Biochemist: The target is HPr from Bacillota, the phosphocarrier protein of the bacterial sugar phosphotransferase system. The binder is an antibody Fv, with each chain numbered sequentially.

Target sequence: MKQFSVAVNKIEDGILHVRSAGLIMKEASQFASDVKVTKDEKTVNGKDILEWMGLKLAVGDVITVNIEGPDEEAAADSFEVFLNRQFS

Starting Fv: VH: EVQLVQSGAEVKKPGESLKISCKGSGYTFTSKFIGWVRQMPGKGLEWMGIIYPGDSDTRYSPSFQGQVTISADKSISTAYLQWSSLKASDTAMYYCARQEMLRGATSTFAYWGQGTLVTVSS VL: QSVLTQPPSVSGAPGQRVTISCTGSSSILGGGTQVHWYQQLPGTAPKLLIYGNNNRPSGVPDRFSGSKSGTSASLAITGLQSEDEADYYCQSRDIMLAVKVFGGGTKLTVL

Here is the predicted structure of the unmutated complex.
Amino acid sequence: MKQFSVAVNKIEDGILHVRSAGLIMKEASQFASDVKVTKDEKTVNGKDILEWMGLKLAVGDVITVNIEGPDEEAAADSFEVFLNRQFS
Amino acid sequence: EVQLVQSGAEVKKPGESLKISCKGSGYTFTSKFIGWVRQMPGKGLEWMGIIYPGDSDTRYSPSFQGQVTISADKSISTAYLQWSSLKASDTAMYYCARQEMLRGATSTFAYWGQGTLVTVSS
Amino acid sequence: QSVLTQPPSVSGAPGQRVTISCTGSSSILGGGTQVHWYQQLPGTAPKLLIYGNNNRPSGVPDRFSGSKSGTSASLAITGLQSEDEADYYCQSRDIMLAVKVFGGGTKLTVL
């Protein structure tokens, strides 16, 4: 299992739009590994757009990402870069 | 053992209100999404919406937005589906189902309630 | 009409192979999306049969298999048995509307 955290420093229009959640979900779907995303005590499936929308991310939030599976190292390295670009 | 136990069959008249329930056990109720699925007599499955009981975040299919209310009472591990005024066309089987993250996949409905038959007739 | 299209019925003799198709638009079955399959035996709740296009949950026989190519998915059942007589539903999500979508269902008859 690989774990990293991402700070939400910027979100376009102050909320996570369906199109942005869709892009994040499509990126996560490239990995064979499970992707779990936690904000506070709410953990969601990082490959499911409805669950991403349910995190209701806002500037100032911190998310913890857990990746577990056959490609977990490469997936964690790639997804951390991607998410930091999405939220910075 | 994860179980979803739904309330019993209902026979109602048009215009009456109704609230049916889905009680989750064998897991942390507040940590998993619960979905509702309609099946009209002789028809297929229709996704109605989901709720995350931990924060009551609720999402509806466009076909059901404004037609039903999905809610939860986390103190008794129970999700609800509610109508303020039933129509004959609401006659259907209603299932609750828990979303599950299985290895490498988008979320599935891995656990289902037994269903609640709602009959609305004059 | 369901936005995920399945044949209304299929049939086969015991021991034979059948396939059930599931097709939809690119926003529902395009790249990055996954298809799940559910079996509903008469008078029972649906049961997860295949997830993530081609994976079997524990307890599902290996004669059930799934695949997805382009905007088309398929469930294959080999070695048909009478207990396979059921309704089968594909399910995906519409990424543009952020909703889940079931196919219209396929009734499998074992002759």

What site does the antibody cover?

Structural biologist: It spans helices, strands and loops of HPr. Hydrophobic helix residues, including V18, M25, I49, L50 and M53, lie alongside polar and charged ones such as D34, K42, N45, K47, D48, E51 and K56. All the structures and binding outcomes here are computed predictions, with no affinity measurements behind them.

Biochemist: What happens with M to N at light-chain position 96?

Structural biologist: Predicted binding is improved, and this becomes the working design. In CDR-L3, both methionine and asparagine only graze target V18, so the contacts don't explain the gain. A smaller, polar residue may suit a spot where methionine finds little to pack against.

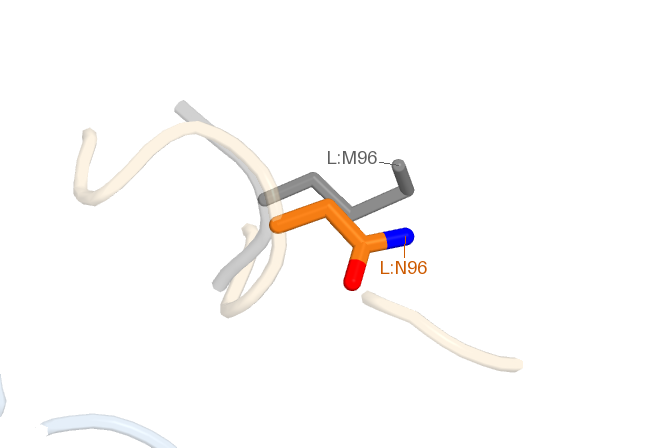
Light-chain M to N at position 96, with the old side chain gray and the new one orange; target residues, blue in close-ups, are too distant to appear. Only one of the repeated predictions is pictured each time, with dashes for its possible hydrogen bonds; the text counts only contacts that most of the models share.

Biochemist: And R to S at heavy-chain position 59?

Structural biologist: Predicted binding is essentially unchanged, so arginine stays. This CDR-H2 arginine rests against target L50 and M53 and hydrogen bonds to the M53 backbone, whereas serine hardly reaches L50. Perhaps those contacts only just repay the cost of ordering and desolvating a long, charged side chain.

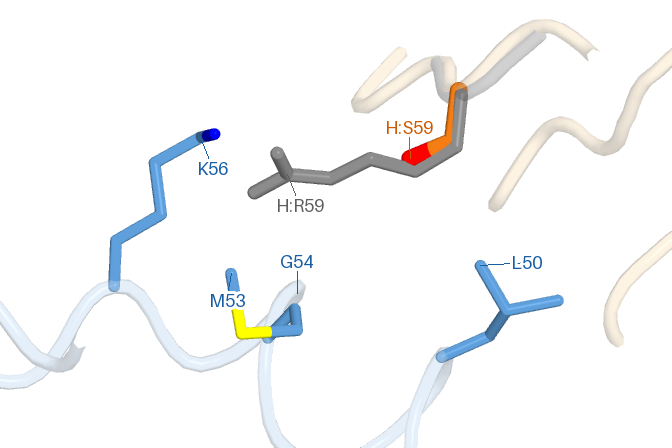
Heavy-chain R to S at position 59, with target L50, M53, G54 and K56.

Biochemist: How does R to I at heavy-chain position 103 fare?

Structural biologist: It is strongly disfavored by the calculation, and arginine is kept. In the working design, this CDR-H3 residue only brushes target D34 and G69, although it forms a salt bridge with D34 in the starting model. With isoleucine, the antibody cannot be placed reliably. Losing a positive charge near D34, or straining the loop with a branched side chain, could be responsible.

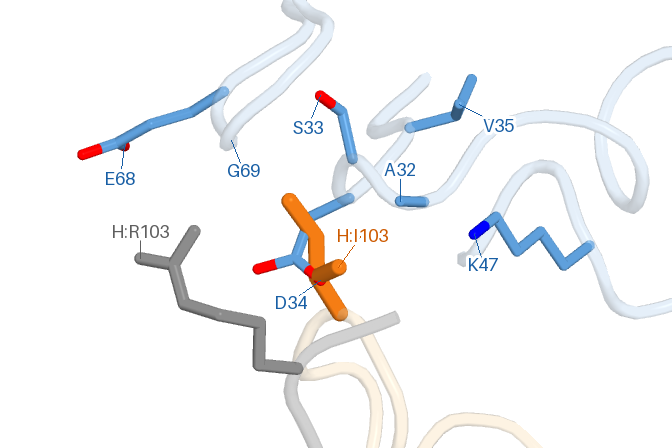
Heavy-chain R to I at position 103, overlaid on the earlier design's pose, with target residues including D34, K47, E68 and G69.

Biochemist: What about F to H at heavy-chain position 33?

Structural biologist: That design is predicted to bind more tightly, and histidine is carried forward. Phenylalanine in CDR-H1 lies against target V44 and E51, while histidine keeps only the E51 contact. My inference is that a polar ring makes a better neighbor for the carboxylate than a purely hydrophobic one.

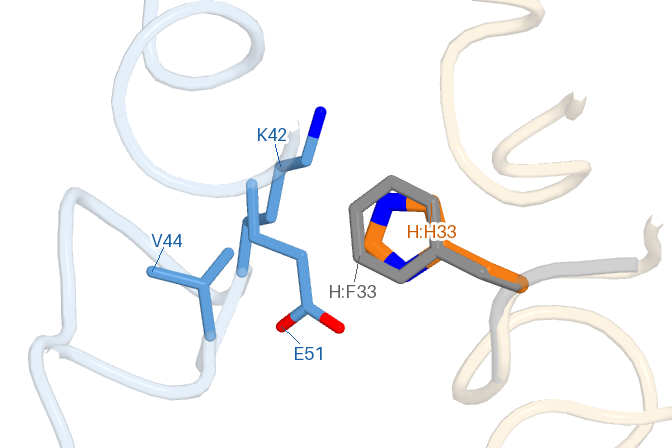
Heavy-chain F to H at position 33, with target K42, V44 and E51.

Biochemist: What does A to P at heavy-chain position 105 do?

Structural biologist: Predicted binding is sharply reduced, so alanine remains. Its backbone, in CDR-H3, hydrogen bonds to target N45, and the proline design gives no dependable model of the complex. Proline lacks an amide hydrogen and restricts backbone angles, either of which could upset a loop that meets the target through its main chain.

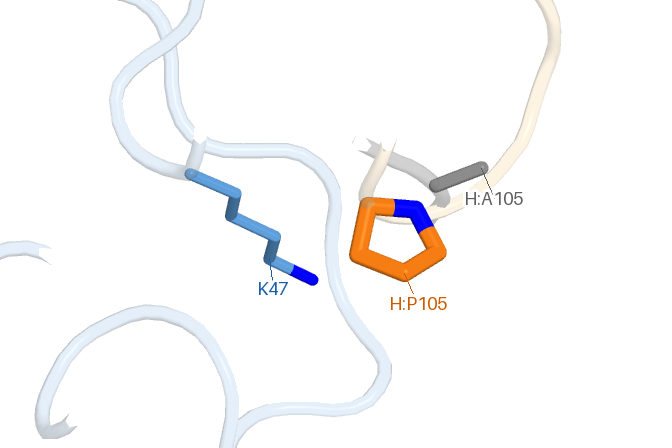
Heavy-chain A to P at position 105, with target K47.

Biochemist: Back at heavy-chain position 33, what about H to Y?

Structural biologist: The calculation rates them about equally, and histidine stays. Tyrosine keeps the contact with target E51 and adds packing and a hydrogen bond to K42, for no net gain. The tie fits the idea that this position prefers a ring bearing a polar group.

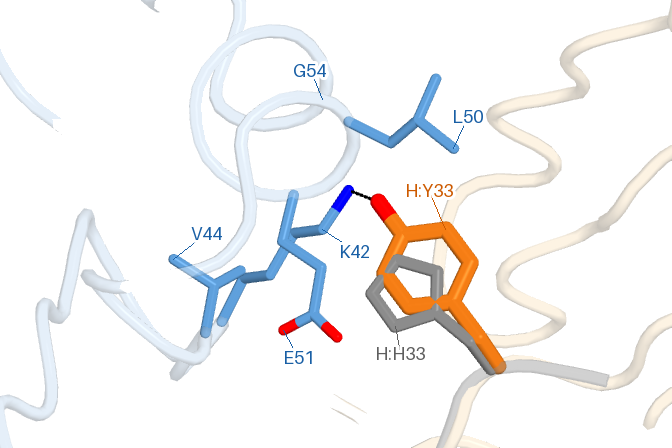
Heavy-chain H to Y at position 33, with target K42, V44, L50, E51 and G54.

Biochemist: And D to Q at heavy-chain position 57?

Structural biologist: This design is predicted to bind far more weakly and is set aside. The CDR-H2 aspartate sits against target K56 and forms a salt bridge with it. Glutamine is neutral and longer, but its design has no trustworthy bound arrangement to show which difference matters.

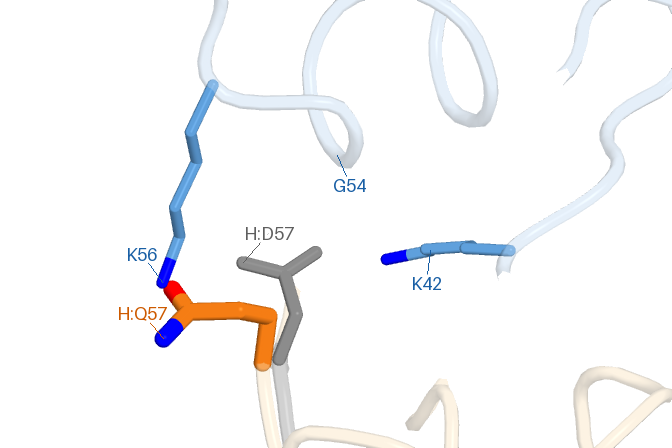
Heavy-chain D to Q at position 57, overlaid on the earlier design's pose, with target K42, G54 and K56.

Biochemist: What comes of R to T at light-chain position 93?

Structural biologist: Predicted binding is greatly improved, and threonine joins the working design. Before and after the substitution, this CDR-L3 residue makes only glancing contact with target I49, so no new interaction accounts for the gain. Removing a bulky, charged side chain may let the loop settle beside the hydrophobic part of the site.

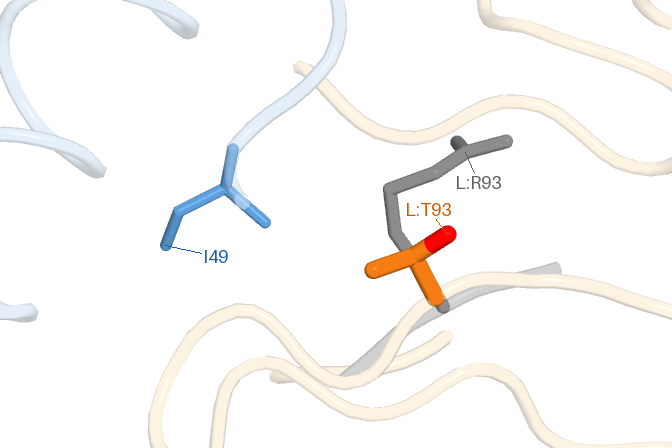
Light-chain R to T at position 93, with target I49.

Biochemist: In the same loop, how about L to M at light-chain position 97?

Structural biologist: The calculation has no real preference, so leucine is retained. Neither side chain keeps up a contact with the target, and the two are similar in size and hydrophobicity.

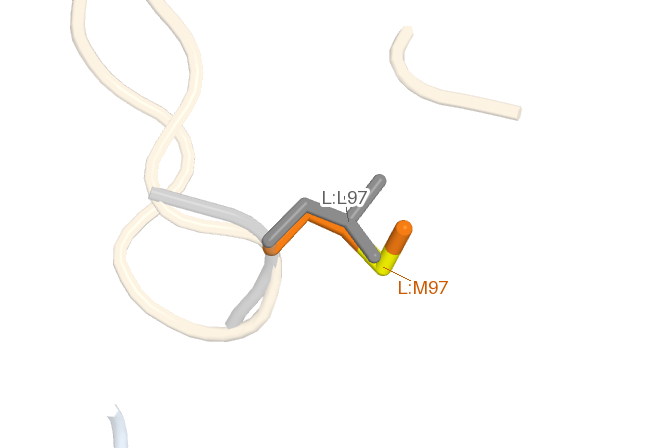
Light-chain L to M at position 97, with no target residue near enough to draw.

Biochemist: What happens with D to T at heavy-chain position 57?

Structural biologist: Predicted binding is about the same, and aspartate stays. Threonine gives up the salt bridge to target K56 and leans on G54 instead. Heavy-chain I50 also loses its packing against target L50, and heavy-chain R59 its packing and hydrogen bond with target M53. The salt bridge thus looks dispensable, and glutamine's trouble may be its length, though the two substitutions are made in different working designs.

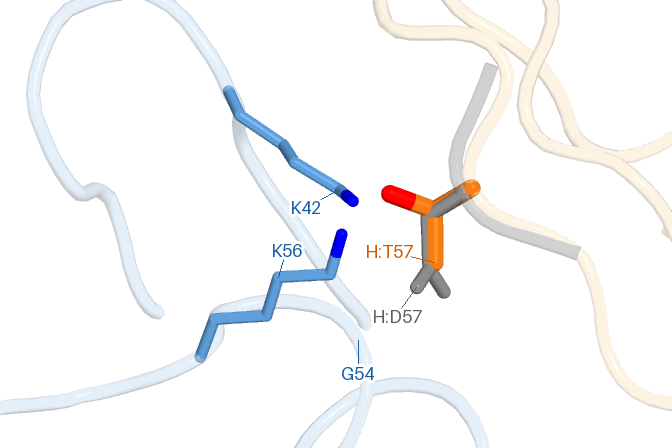
Heavy-chain D to T at position 57, with target K42, G54 and K56.

Biochemist: And Y to F at heavy-chain position 52?

Structural biologist: It is neither favored nor disfavored by the calculation, so tyrosine remains. Either ring in CDR-H2 lies against target K42, which suggests that the aromatic surface does the work and the hydroxyl adds little.

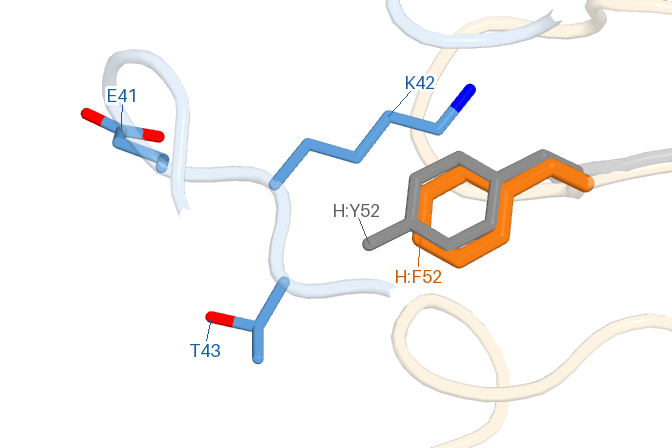
Heavy-chain Y to F at position 52, with target E41, K42 and T43.

Biochemist: How does I to T at light-chain position 95 compare?

Structural biologist: It is predicted to bind about as tightly, and isoleucine is kept. Both residues pack against target M25 and K26 from CDR-L3, and threonine adds a hydrogen bond to K26. That bond may merely offset the smaller hydrophobic surface, or replace one made with water.

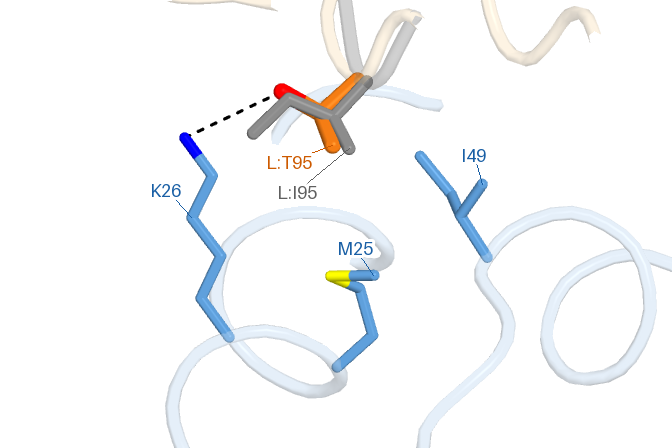
Light-chain I to T at position 95, with target M25, K26 and I49.

Biochemist: What about M to Y at heavy-chain position 101?

Structural biologist: Predicted binding is reduced, so methionine stays. From CDR-H3, it lies across target strand residues D34, V35, K36 and N45. Tyrosine keeps N45 but shifts to V44 and E51, hydrogen bonding to the latter. The flexible methionine probably follows the strand surface in a way the rigid ring cannot, and the new bond seems not to compensate.

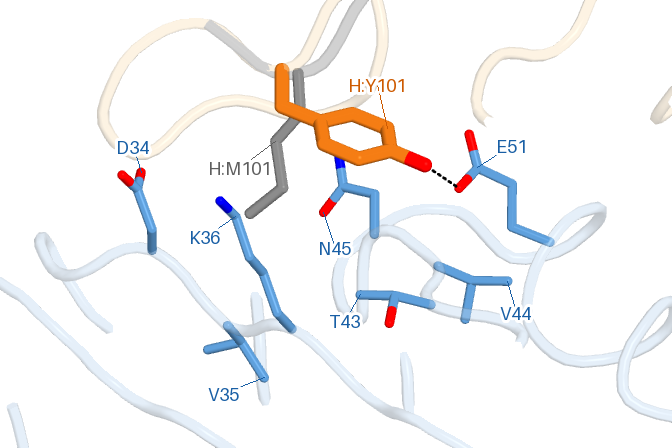
Heavy-chain M to Y at position 101, with target residues including D34, V35, K36, V44, N45 and E51.

Biochemist: What does G to A at heavy-chain position 104 do?

Structural biologist: It leaves predicted binding much as it is, and glycine remains. Alanine preserves the CDR-H3 backbone hydrogen bonds to target D34 and K47, while heavy-chain S107 gains a backbone hydrogen bond to target D48. There appears to be room for a methyl group, but no clear benefit.

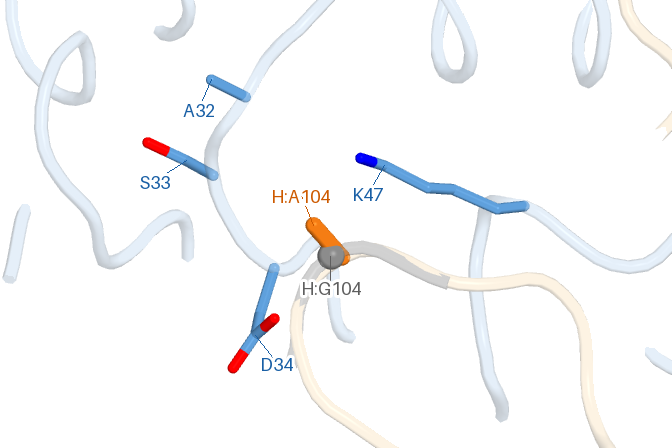
Heavy-chain G to A at position 104, with target A32, S33, D34 and K47.

Biochemist: And L to I at light-chain position 29?

Structural biologist: Predicted binding is effectively unchanged, so leucine stays. This is a conservative substitution in CDR-L1, where neither residue touches the target consistently.

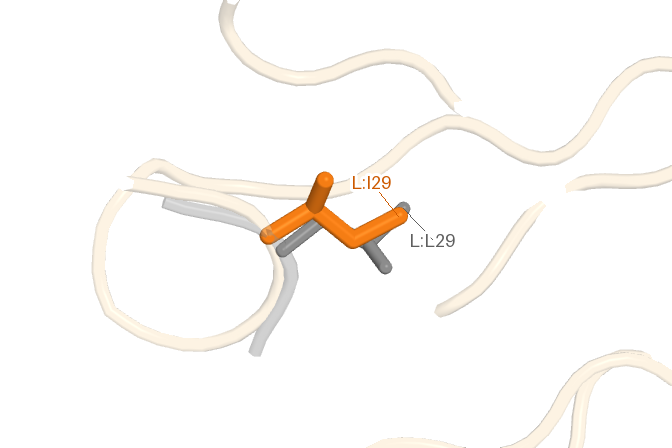
Light-chain L to I at position 29, with no target residue close enough to show.

Biochemist: Which design comes out best overall?

Structural biologist: The one combining M to N at light-chain position 96, F to H at heavy-chain position 33 and R to T at light-chain position 93. It is predicted to bind far more tightly than the start, and its interface is modelled with confidence.

Its sequence is: VH: EVQLVQSGAEVKKPGESLKISCKGSGYTFTSKHIGWVRQMPGKGLEWMGIIYPGDSDTRYSPSFQGQVTISADKSISTAYLQWSSLKASDTAMYYCARQEMLRGATSTFAYWGQGTLVTVSS VL: QSVLTQPPSVSGAPGQRVTISCTGSSSILGGGTQVHWYQQLPGTAPKLLIYGNNNRPSGVPDRFSGSKSGTSASLAITGLQSEDEADYYCQSTDINLAVKVFGGGTKLTVL

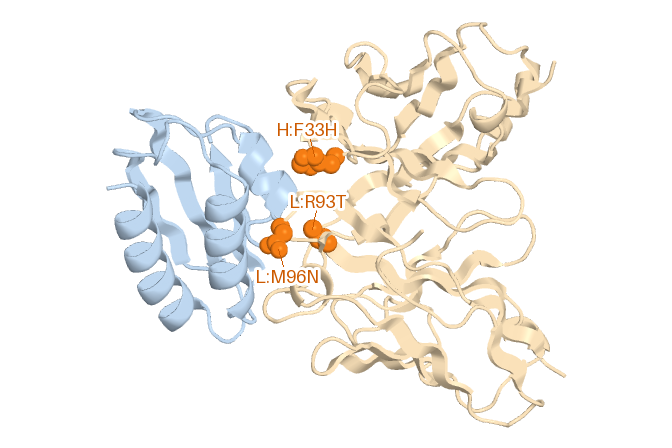
The whole final complex, with HPr pale blue, the antibody pale orange and the side chains that differ from the start as orange spheres.

Biochemist: So what does this target want from a binder?

Structural biologist: The predictions favor a CDR-H3 that hydrogen bonds to target D34, K47 and N45 through the backbone of small residues at heavy-chain positions 104 and 105. A flexible methionine at heavy-chain position 101 covers the strands, while heavy-chain Q99 and S107 offer polar groups to target E51. Target L50 is enclosed by heavy-chain W47, I50 and R59 and by light-chain K100, which also pairs with target D48. Target K42 meets heavy-chain D55 and an aromatic ring at heavy-chain position 52, and light-chain I95 and A98 rest on the helical side. Several of these positions are never varied, so their importance is inferred from contacts alone.

The calculation also prefers a polar ring at heavy-chain position 33, a short side chain at heavy-chain position 57, and the compact, neutral threonine and asparagine at light-chain positions 93 and 96. On the heavy chain, it argues against proline at 105, isoleucine in place of arginine at 103, glutamine at 57 and, less severely, tyrosine at 101. An extra hydrogen bond is not enough by itself to improve predicted binding in these designs.